# Fitting an antibody to a Nocardiaceae phosphopantetheine attachment site protein

Our target, a phosphopantetheine attachment site family protein from Nocardiaceae, poses a problem of mixed chemistry. At the site in question, a helix displays valine and leucine among small serines, with acidic side chains on either side. A binder has to cover the greasy parts while accommodating polar groups that would otherwise be content in water.

The target sequence is: MPITDWLTERVACYLDVPARDIDPTTPLAEIGIDSVSALSLCGEVEERWRIPADATLVFDYPTIAEIAGYLAGELAPQAAAS

The starting antibody Fv is: VH: QVQLQESGPGLVKPSETLSLTCTVSGFSITRAHWHWVRQAPGKGLEWLGVITNIEVTAYNTPFTSRLTISVDTSKNQFSLKLSSVTAADTAVYYCARSRKGVIDHWGQGTLVTVSS VL: EIVLTQSPDFQSVTPKEKVTITCRASQSVSKNLHWYQQKPDQSPKLLIKHATTLASGIPSRFSGSGSGTDFTLTINSLEAEDAATYYCQQRFSLPLTFGQGTKLEIK

This is the structural model for those sequences.
């Protein structure tokens, strides 16, 4: 499942709305994600993707699109490094 | 339909550990976030902490060294342990559920008195 | 930490009057501000969610407004059963915080 689709499904579950109603470019706080659900989402990201994710993730990347872009960058291999 | 009930000792001695359990009925504990909130006599509401649907915790700053919140999914319960209590910890303790960004259900509350 | 300051702390009110309670946040909480009613010797009860949305089963005489830092709870025509303490809560940032409460009593 693409990272954006997975994030959208998780956010939809926390809000109890259909995933199609979620705009991945709208800040999570504006669509109704509170700090407790954001904490849980960070925990799910860390479990799913094996990338350290603390509560600051949502402050640094406040939209689904931004979080997905960050994760994609972290998962991509670096050509110059081993 | 969902019901939350606090249980535990009403009297705790200073320096000991306050231990409470919230029993959840009518709703699976894995589908929401679960809070402890307390209220000292004649005072306002004080948020203590939360355990999320996936068992991640966050605690209010004054309690980070003394507070543990945990879940027992097999019993559909979550619990509070507050160590090294003093008279300042005397309060009514509430468990609560949150979903969709709000606390929408509260237990009845249980008075815990810290006294010699 | 986000501090919520309610005004007034206490108000003695006459039935049928309009009552306004304010909650001011020390920094923006967007619409992540909620109101709870606590009657004497009872648990708190959700009244208004997300600043403006009436919770299920709550009478229409209650309303909420505001966004950002300044929020208002209004009771349009006070009834005797509305004698209670009212709390705002923010969930924008951890730790979650409550206002200090506003106690309403009937004259």
């Amino acid at each position: 499942m693409p990272i954006t689709d997975w994030l959208t499904e998780r956010v939809a579950c926390y809000l109890d709305v259909p995933a199609r109603d979620i705009d991945p470019t709208t800040p999570l706080a504006e669509i109704g994600i509170d700090s407790v659900s954001a904490l849980s989402l960070c925990g799910e990201v860390e479990e799913r993707w094996r990338i350290p994710a603390d509560a600051t993730l949502v402050f640094d990347y406040p939209t689904i699109a931004e979080i997905a872009g960050y994760l994609a960058g972290e998962l991509a291999p670096q050509a110059a490094a081993s | 339909q969902v019901q939350l009930q606090e249980s535990g000792p009403g009297l705790v001695k200073p320096s000991e550990t306050l231990s409470l359990t919230c029993t959840v009925s009518g709703f699976s504990i894995t589908r929401a976030h679960w809070h402890w909130v307390r209220q000292a006599p004649g005072k306002g509401l004080e948020w203590l902490g939360v355990i999320t649907n996936i068992e991640v915790t966050a605690y209010n700053t004054p309690f980070t060294s003394r507070l543990t919140i945990s879940v027992d999914t097999s019993k559909n319960q979550f619990s509070l342990k507050l160590s090294s209590v003093t008279a300042a910890d005397t309060a009514v303790y509430y468990c609560a559920r949150s979903r969709k960004g709000v606390i929408d259900h509260w237990g009845q509350g249980t008075l815990v008195t810290v006294s010699s | 930490e986000i501090v919520l300051t309610q005004s007034p702390d206490f108000q003695s009110v006459t039935p049928k009057e309009k009552v306004t309670i304010t909650c001011r946040a020390s920094q923006s909480v967007s619409k992540n501000l909620h109101w709870y009613q606590q009657k004497p010797d009872q648990s708190p009860k959700l009244l208004i969610k997300h600043a403006t949305t009436l919770a299920s089963g709550i009478p229409s005489r209650f309303s909420g407004s505001g966004s950002g830092t300044d929020f208002t709870l209004t009771i349009n025509s006070l009834e005797a059963e509305d004698a209670a303490t009212y709390y705002c809560q923010q969930r924008f940032s951890l730790p979650l915080t409550f206002g200090q409460g506003t106690k309403l009593e009937i004259k």

Every structure and effect described here comes from computational prediction, and none is measured. Binder residues carry H: or L: for the heavy or light chain, target residues have no prefix, and numbering is sequential along each chain. Each candidate is compared with its parent, the best design so far.

## The heavy chain at Asp16 and Leu39

With H:K100G installed in CDR-H3, the binder is predicted to be equivalent to its parent. The lysine lies against Leu15 and Asp16, whereas glycine makes a main-chain hydrogen bond to the backbone of Tyr14. H:Thr52 and L:Leu94 also lose touch with Leu39. Gains and losses seem to cancel, and the parent stays.

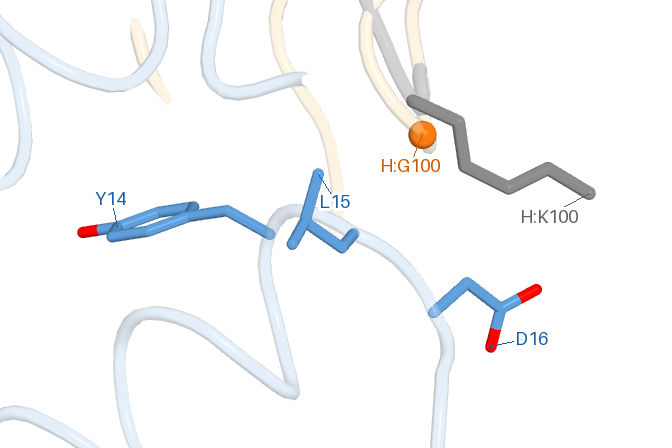
H:K100G beside Tyr14, Leu15 and Asp16, with the old side chain in gray, the new residue in orange and target residues in blue. Each close-up shows one of several predicted models, with close polar atoms joined by dashes; the description keeps to bonds found in a majority of the models.

Here's the deal with the candidate combining H:V56L and H:K100G: it is predicted to bind better. The contact changes seen with glycine alone recur, while in CDR-H2 leucine replaces valine against Leu39. Since glycine alone is neutral, the longer side chain probably makes the difference, though it may need the glycine alongside. Both mutations carry forward.

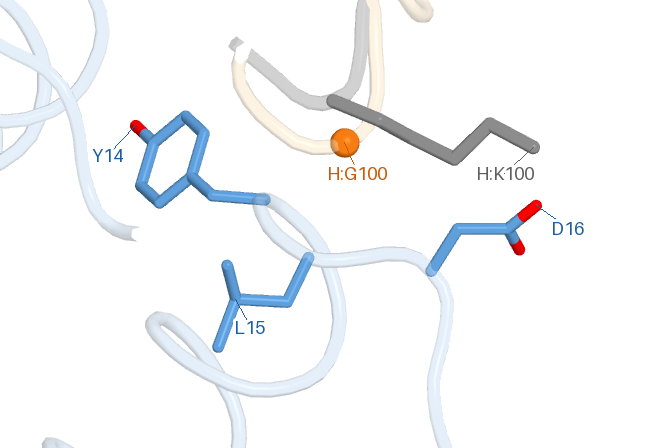
H:K100G in the double mutant, with Tyr14, Leu15 and Asp16.

H:L56D with H:R99A is predicted to be a large setback. Alanine gives up the salt bridge from CDR-H3 to Asp16, and the binder adopts a different pose, with H:Asp56 touching and hydrogen bonding to Thr4 instead of resting on Leu39. A carboxylate is a poor partner for leucine, but either mutation could be responsible.

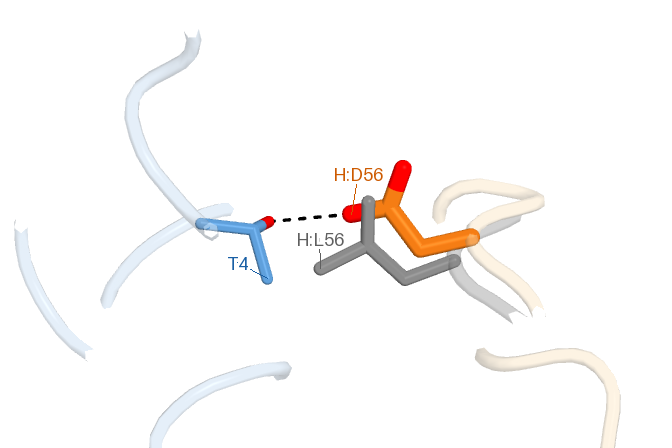
H:L56D near Thr4, with the old binder laid onto the new pose.

With H:L56F in place, we can expect a far inferior binder. Phenylalanine keeps Leu39 and reaches Gly43, and H:Thr52 regains Leu39, so the contacts don't explain the loss. Perhaps a rigid ring sits less comfortably against this helix than an aliphatic side chain does.

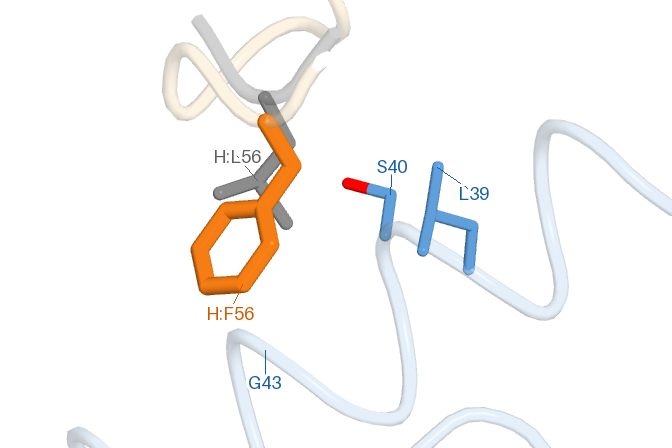
H:L56F with Leu39, Ser40 and Gly43.

## The light chain and the loop leading to Asp34

As for the L:N32L candidate, it is modelled as binding better. The CDR-L1 asparagine touches Asp34 and hydrogen bonds to the backbone of Ile33. Leucine gives up that bond but spreads across Ala29, Gly32 and Asp34. Small target residues leave a fairly open surface, which a nonpolar side chain plausibly covers better than an amide. This becomes the parent.

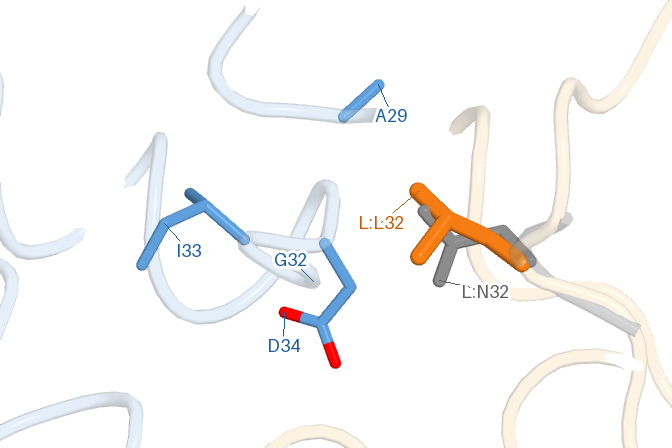
L:N32L with Ala29, Gly32, Ile33 and Asp34.

L:L32D together with L:R91Y is, by prediction, a major step backward. L:Asp32 finds no stable contact, perhaps because Asp34 repels it. In CDR-L3, tyrosine lies against Asp34 and Val36, without arginine's salt bridge to Asp34 or its backbone hydrogen bonds with Ser35.

The backbone of H:Gly101 gains a bond to Asp34, but H:Gly100 lets go of Tyr14, L:Phe92 of Ala29 and L:Leu94 of Ser35. We can't divide the damage between the two mutations.

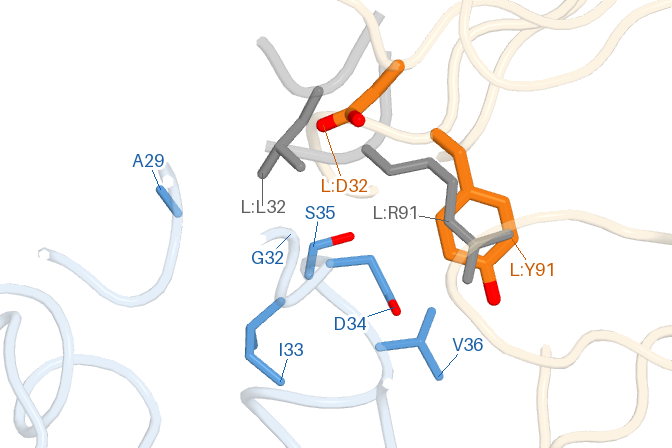
L:R91Y and L:L32D with Ala29 and the stretch from Gly32 to Val36.

With L:S30Y installed, the prediction is an equivalent binder. This CDR-L1 serine only grazes Ala29 and Glu30, and tyrosine makes fuller contact with both. The position seems peripheral enough that covering more surface earns little, and serine stays.

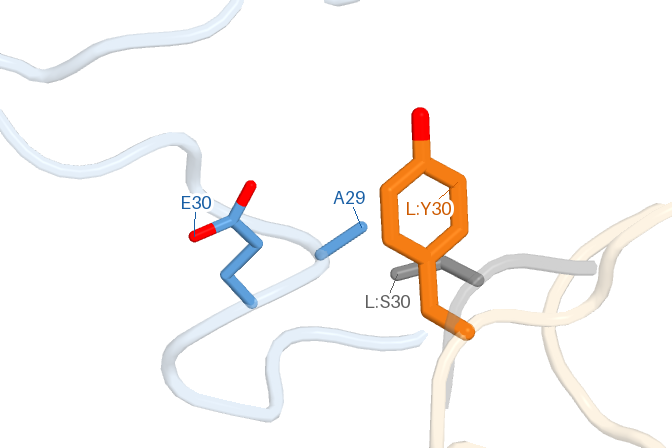
L:S30Y beside Ala29 and Glu30.

## Polar contacts along the helix

The story with H:N53H is that predicted binding is far worse. The CDR-H2 asparagine hydrogen bonds to Ser40, and with histidine the binder can't be placed reliably, so there are no new contacts to interpret. The compact amide may offer a bonding geometry that the ring cannot reproduce.

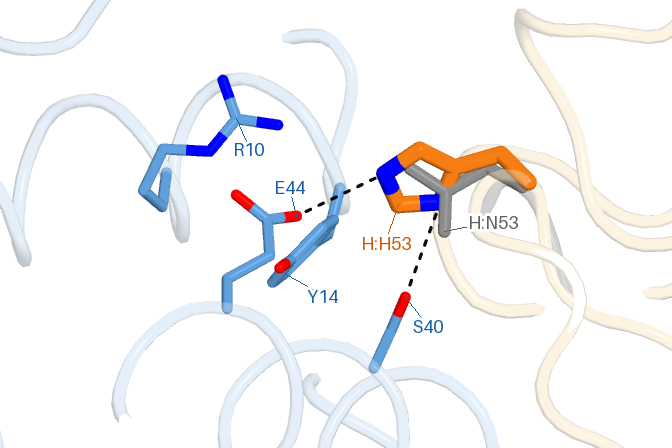
H:N53H with Arg10, Tyr14, Ser40 and Glu44.

L:R91M is predicted to be an improvement. Methionine loses the salt bridge but still rests on Asp34 and keeps the backbone hydrogen bonds with Ser35, while H:His33 settles against Ser37. Arginine's charge may cost more to remove from water than the salt bridge repays. A flexible, unbranched side chain seems to preserve a backbone arrangement that the tyrosine candidate loses. The mutation joins the parent.

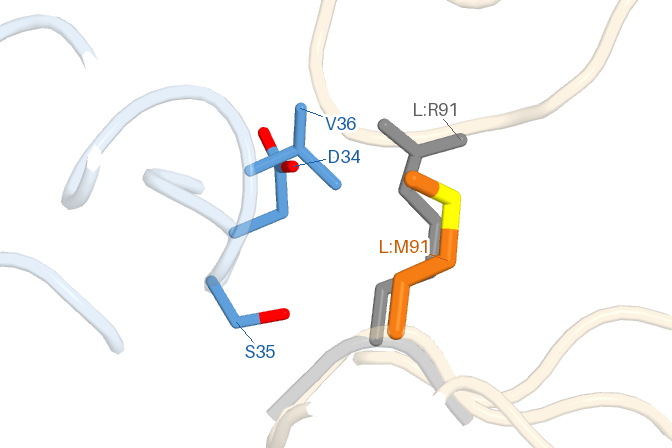
L:R91M with Asp34, Ser35 and Val36.

With H:H33N in CDR-H1, the binder is expected to prove far inferior. Histidine contacts Tyr14, Val36 and Ser37 and hydrogen bonds to that serine. Asparagine retains only Val36, which L:Leu96 no longer touches. The ring apparently supplies both breadth and a well-placed polar atom, a combination the smaller amide lacks.

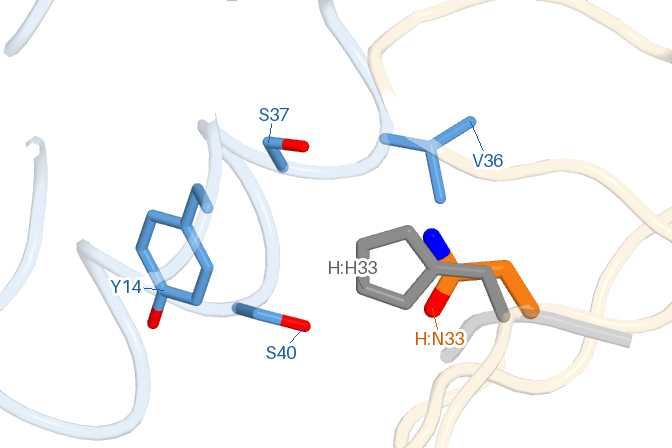
H:H33N with Tyr14, Val36, Ser37 and Ser40.

For the candidate pairing H:T52Q with L:L94Y, computed binding is far worse. In the parent, H:Thr52 hydrogen bonds to Ser40 and L:Leu94 skims Ser35, Val36 and Leu39. Now the pose changes, with the tyrosine against Gln78 and the glutamine just brushing it. Both replacements are larger, so crowding is plausible, but neither is tested alone.

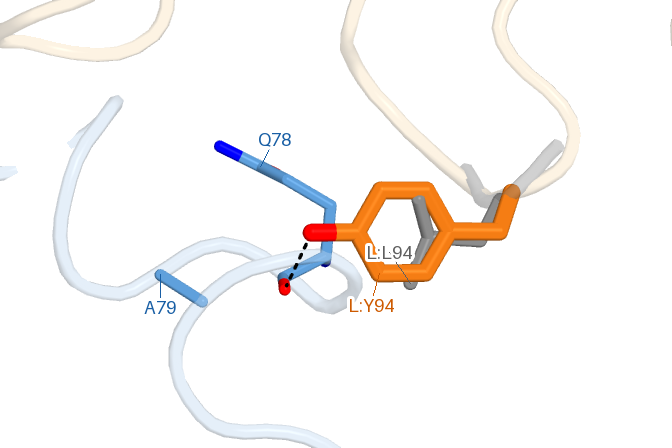
L:L94Y near Gln78 and Ala79, with the old binder superposed on the new pose.

## The Ala29 rim and the helix face

L:S30T is likely a wash, going by the prediction. Threonine, like serine, makes only glancing contact with Ala29. Its extra methyl group appears to find nothing useful to do, and the parent is unchanged.

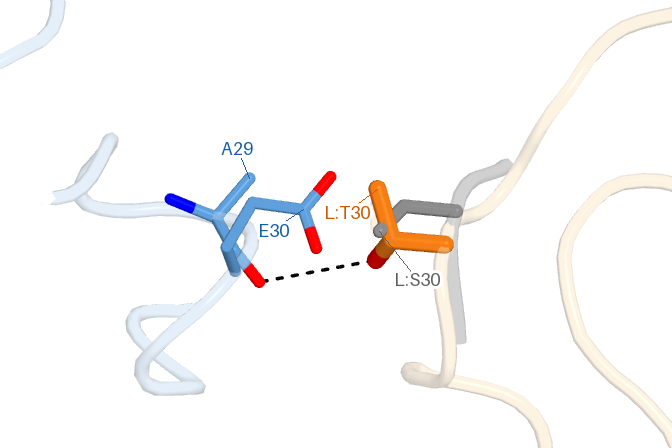
L:S30T beside Ala29 and Glu30.

Installing H:H33E gives what is predicted to be a much poorer binder. Glutamate holds on to Val36 but loses Tyr14 and Ser37, hydrogen bond included. That echoes asparagine and suggests that polarity cannot stand in for the ring's shape. A negative charge may also be unwelcome on this acidic surface.

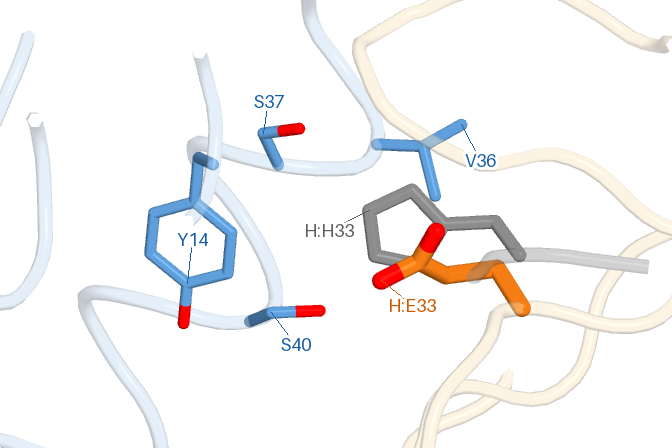
H:H33E with Tyr14, Val36, Ser37 and Ser40.

Here's how H:V50W fares: its modelled binding is far worse. The CDR-H2 valine meets Val36, whereas tryptophan ends up against Pro77 in a different pose. The likely reading is that the original arrangement has no room for an indole.

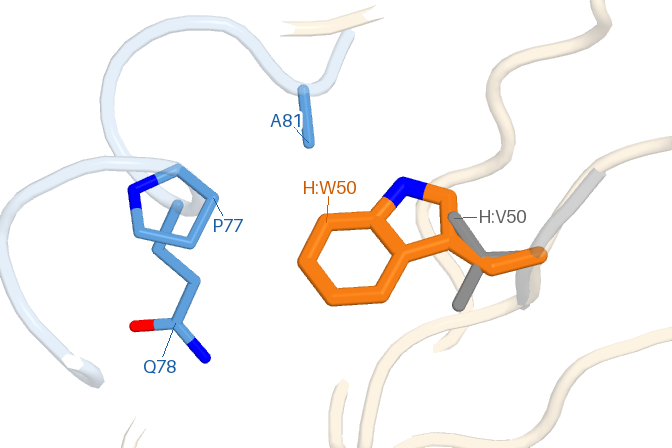
H:V50W near Pro77, Gln78 and Ala81, with the old binder laid onto the new pose.

H:I54S is expected to be a severe setback. Isoleucine, also in CDR-H2, covers Ser40 and Gly43; serine still touches Gly43 and hydrogen bonds to the backbone of Ser40. H:Thr52 gains contact with Leu39 and Ser40, and H:Leu56 with Gly43, but H:His33 loses its hold on Tyr14 and Ser37. Isoleucine's bulk may seat the helix so that the histidine can engage.

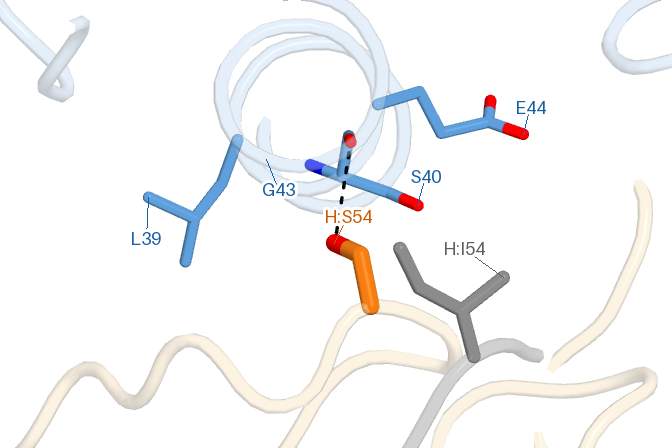
H:I54S with Leu39, Ser40, Gly43 and Glu44.

With H:H33N and L:S30I both installed, the binder is predicted to be inferior. Asparagine again keeps only Val36, and L:Leu96 again loses it. Isoleucine reaches Ala29 and Glu30, where serine scarcely meets Ala29, and H:Thr52 picks up Leu39. The loss is milder than with H:H33N alone, so isoleucine may partly compensate, although similar contacts from tyrosine bring no gain in an earlier parent.

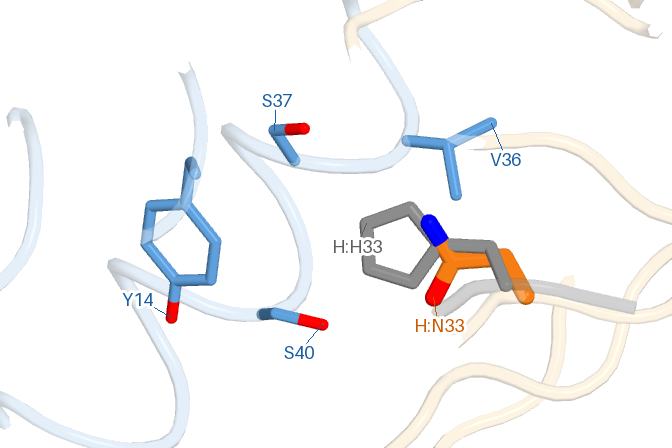
H:H33N in the double mutant, with Tyr14, Val36, Ser37 and Ser40.

## The whole interface

The best design carries H:V56L, H:K100G, L:N32L and L:R91M. It is predicted to bind far better than the starting antibody, and its interface is modelled with confidence.

Its sequence is: VH: QVQLQESGPGLVKPSETLSLTCTVSGFSITRAHWHWVRQAPGKGLEWLGVITNIELTAYNTPFTSRLTISVDTSKNQFSLKLSSVTAADTAVYYCARSRGGVIDHWGQGTLVTVSS VL: EIVLTQSPDFQSVTPKEKVTITCRASQSVSKLLHWYQQKPDQSPKLLIKHATTLASGIPSRFSGSGSGTDFTLTINSLEAEDAATYYCQQMFSLPLTFGQGTKLEIK

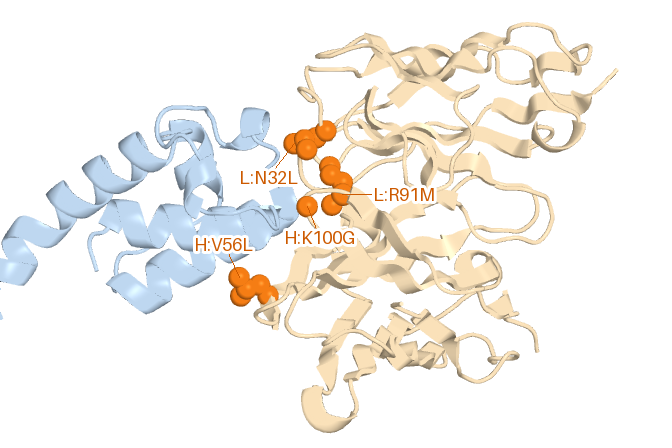
The final complex, with the target in pale blue, the binder in pale orange and side chains that differ from the start as orange spheres.

Against the helix, the predictions favor precise polar contacts among moderately sized aliphatic side chains. H:His33 bridges Tyr14, Val36 and Ser37, while H:Thr52 and H:Asn53 hydrogen bond to Ser40. Around them, H:Val50 and L:Leu96 meet Val36, H:Ile54 covers Ser40 and Gly43, and H:Leu56 lies on Leu39. In CDR-H3, H:Arg99 pairs with Asp16 and H:Gly100 bonds to Tyr14, though neither is shown to be essential.

From the light chain, they favor neutral, nonpolar cover beside Asp34 despite its charge: leucine at L:32, and methionine at L:91 with its backbone bonds to Ser35 intact. L:30 tolerates variety. They disfavor replacing H:His33 or H:Asn53, shrinking H:Ile54 to serine, and placing large aromatics at H:50 or H:56. Aspartate at H:56 or L:32 also looks best avoided, as do glutamine at H:52 and tyrosine at L:91 or L:94, although that evidence comes only from paired mutations.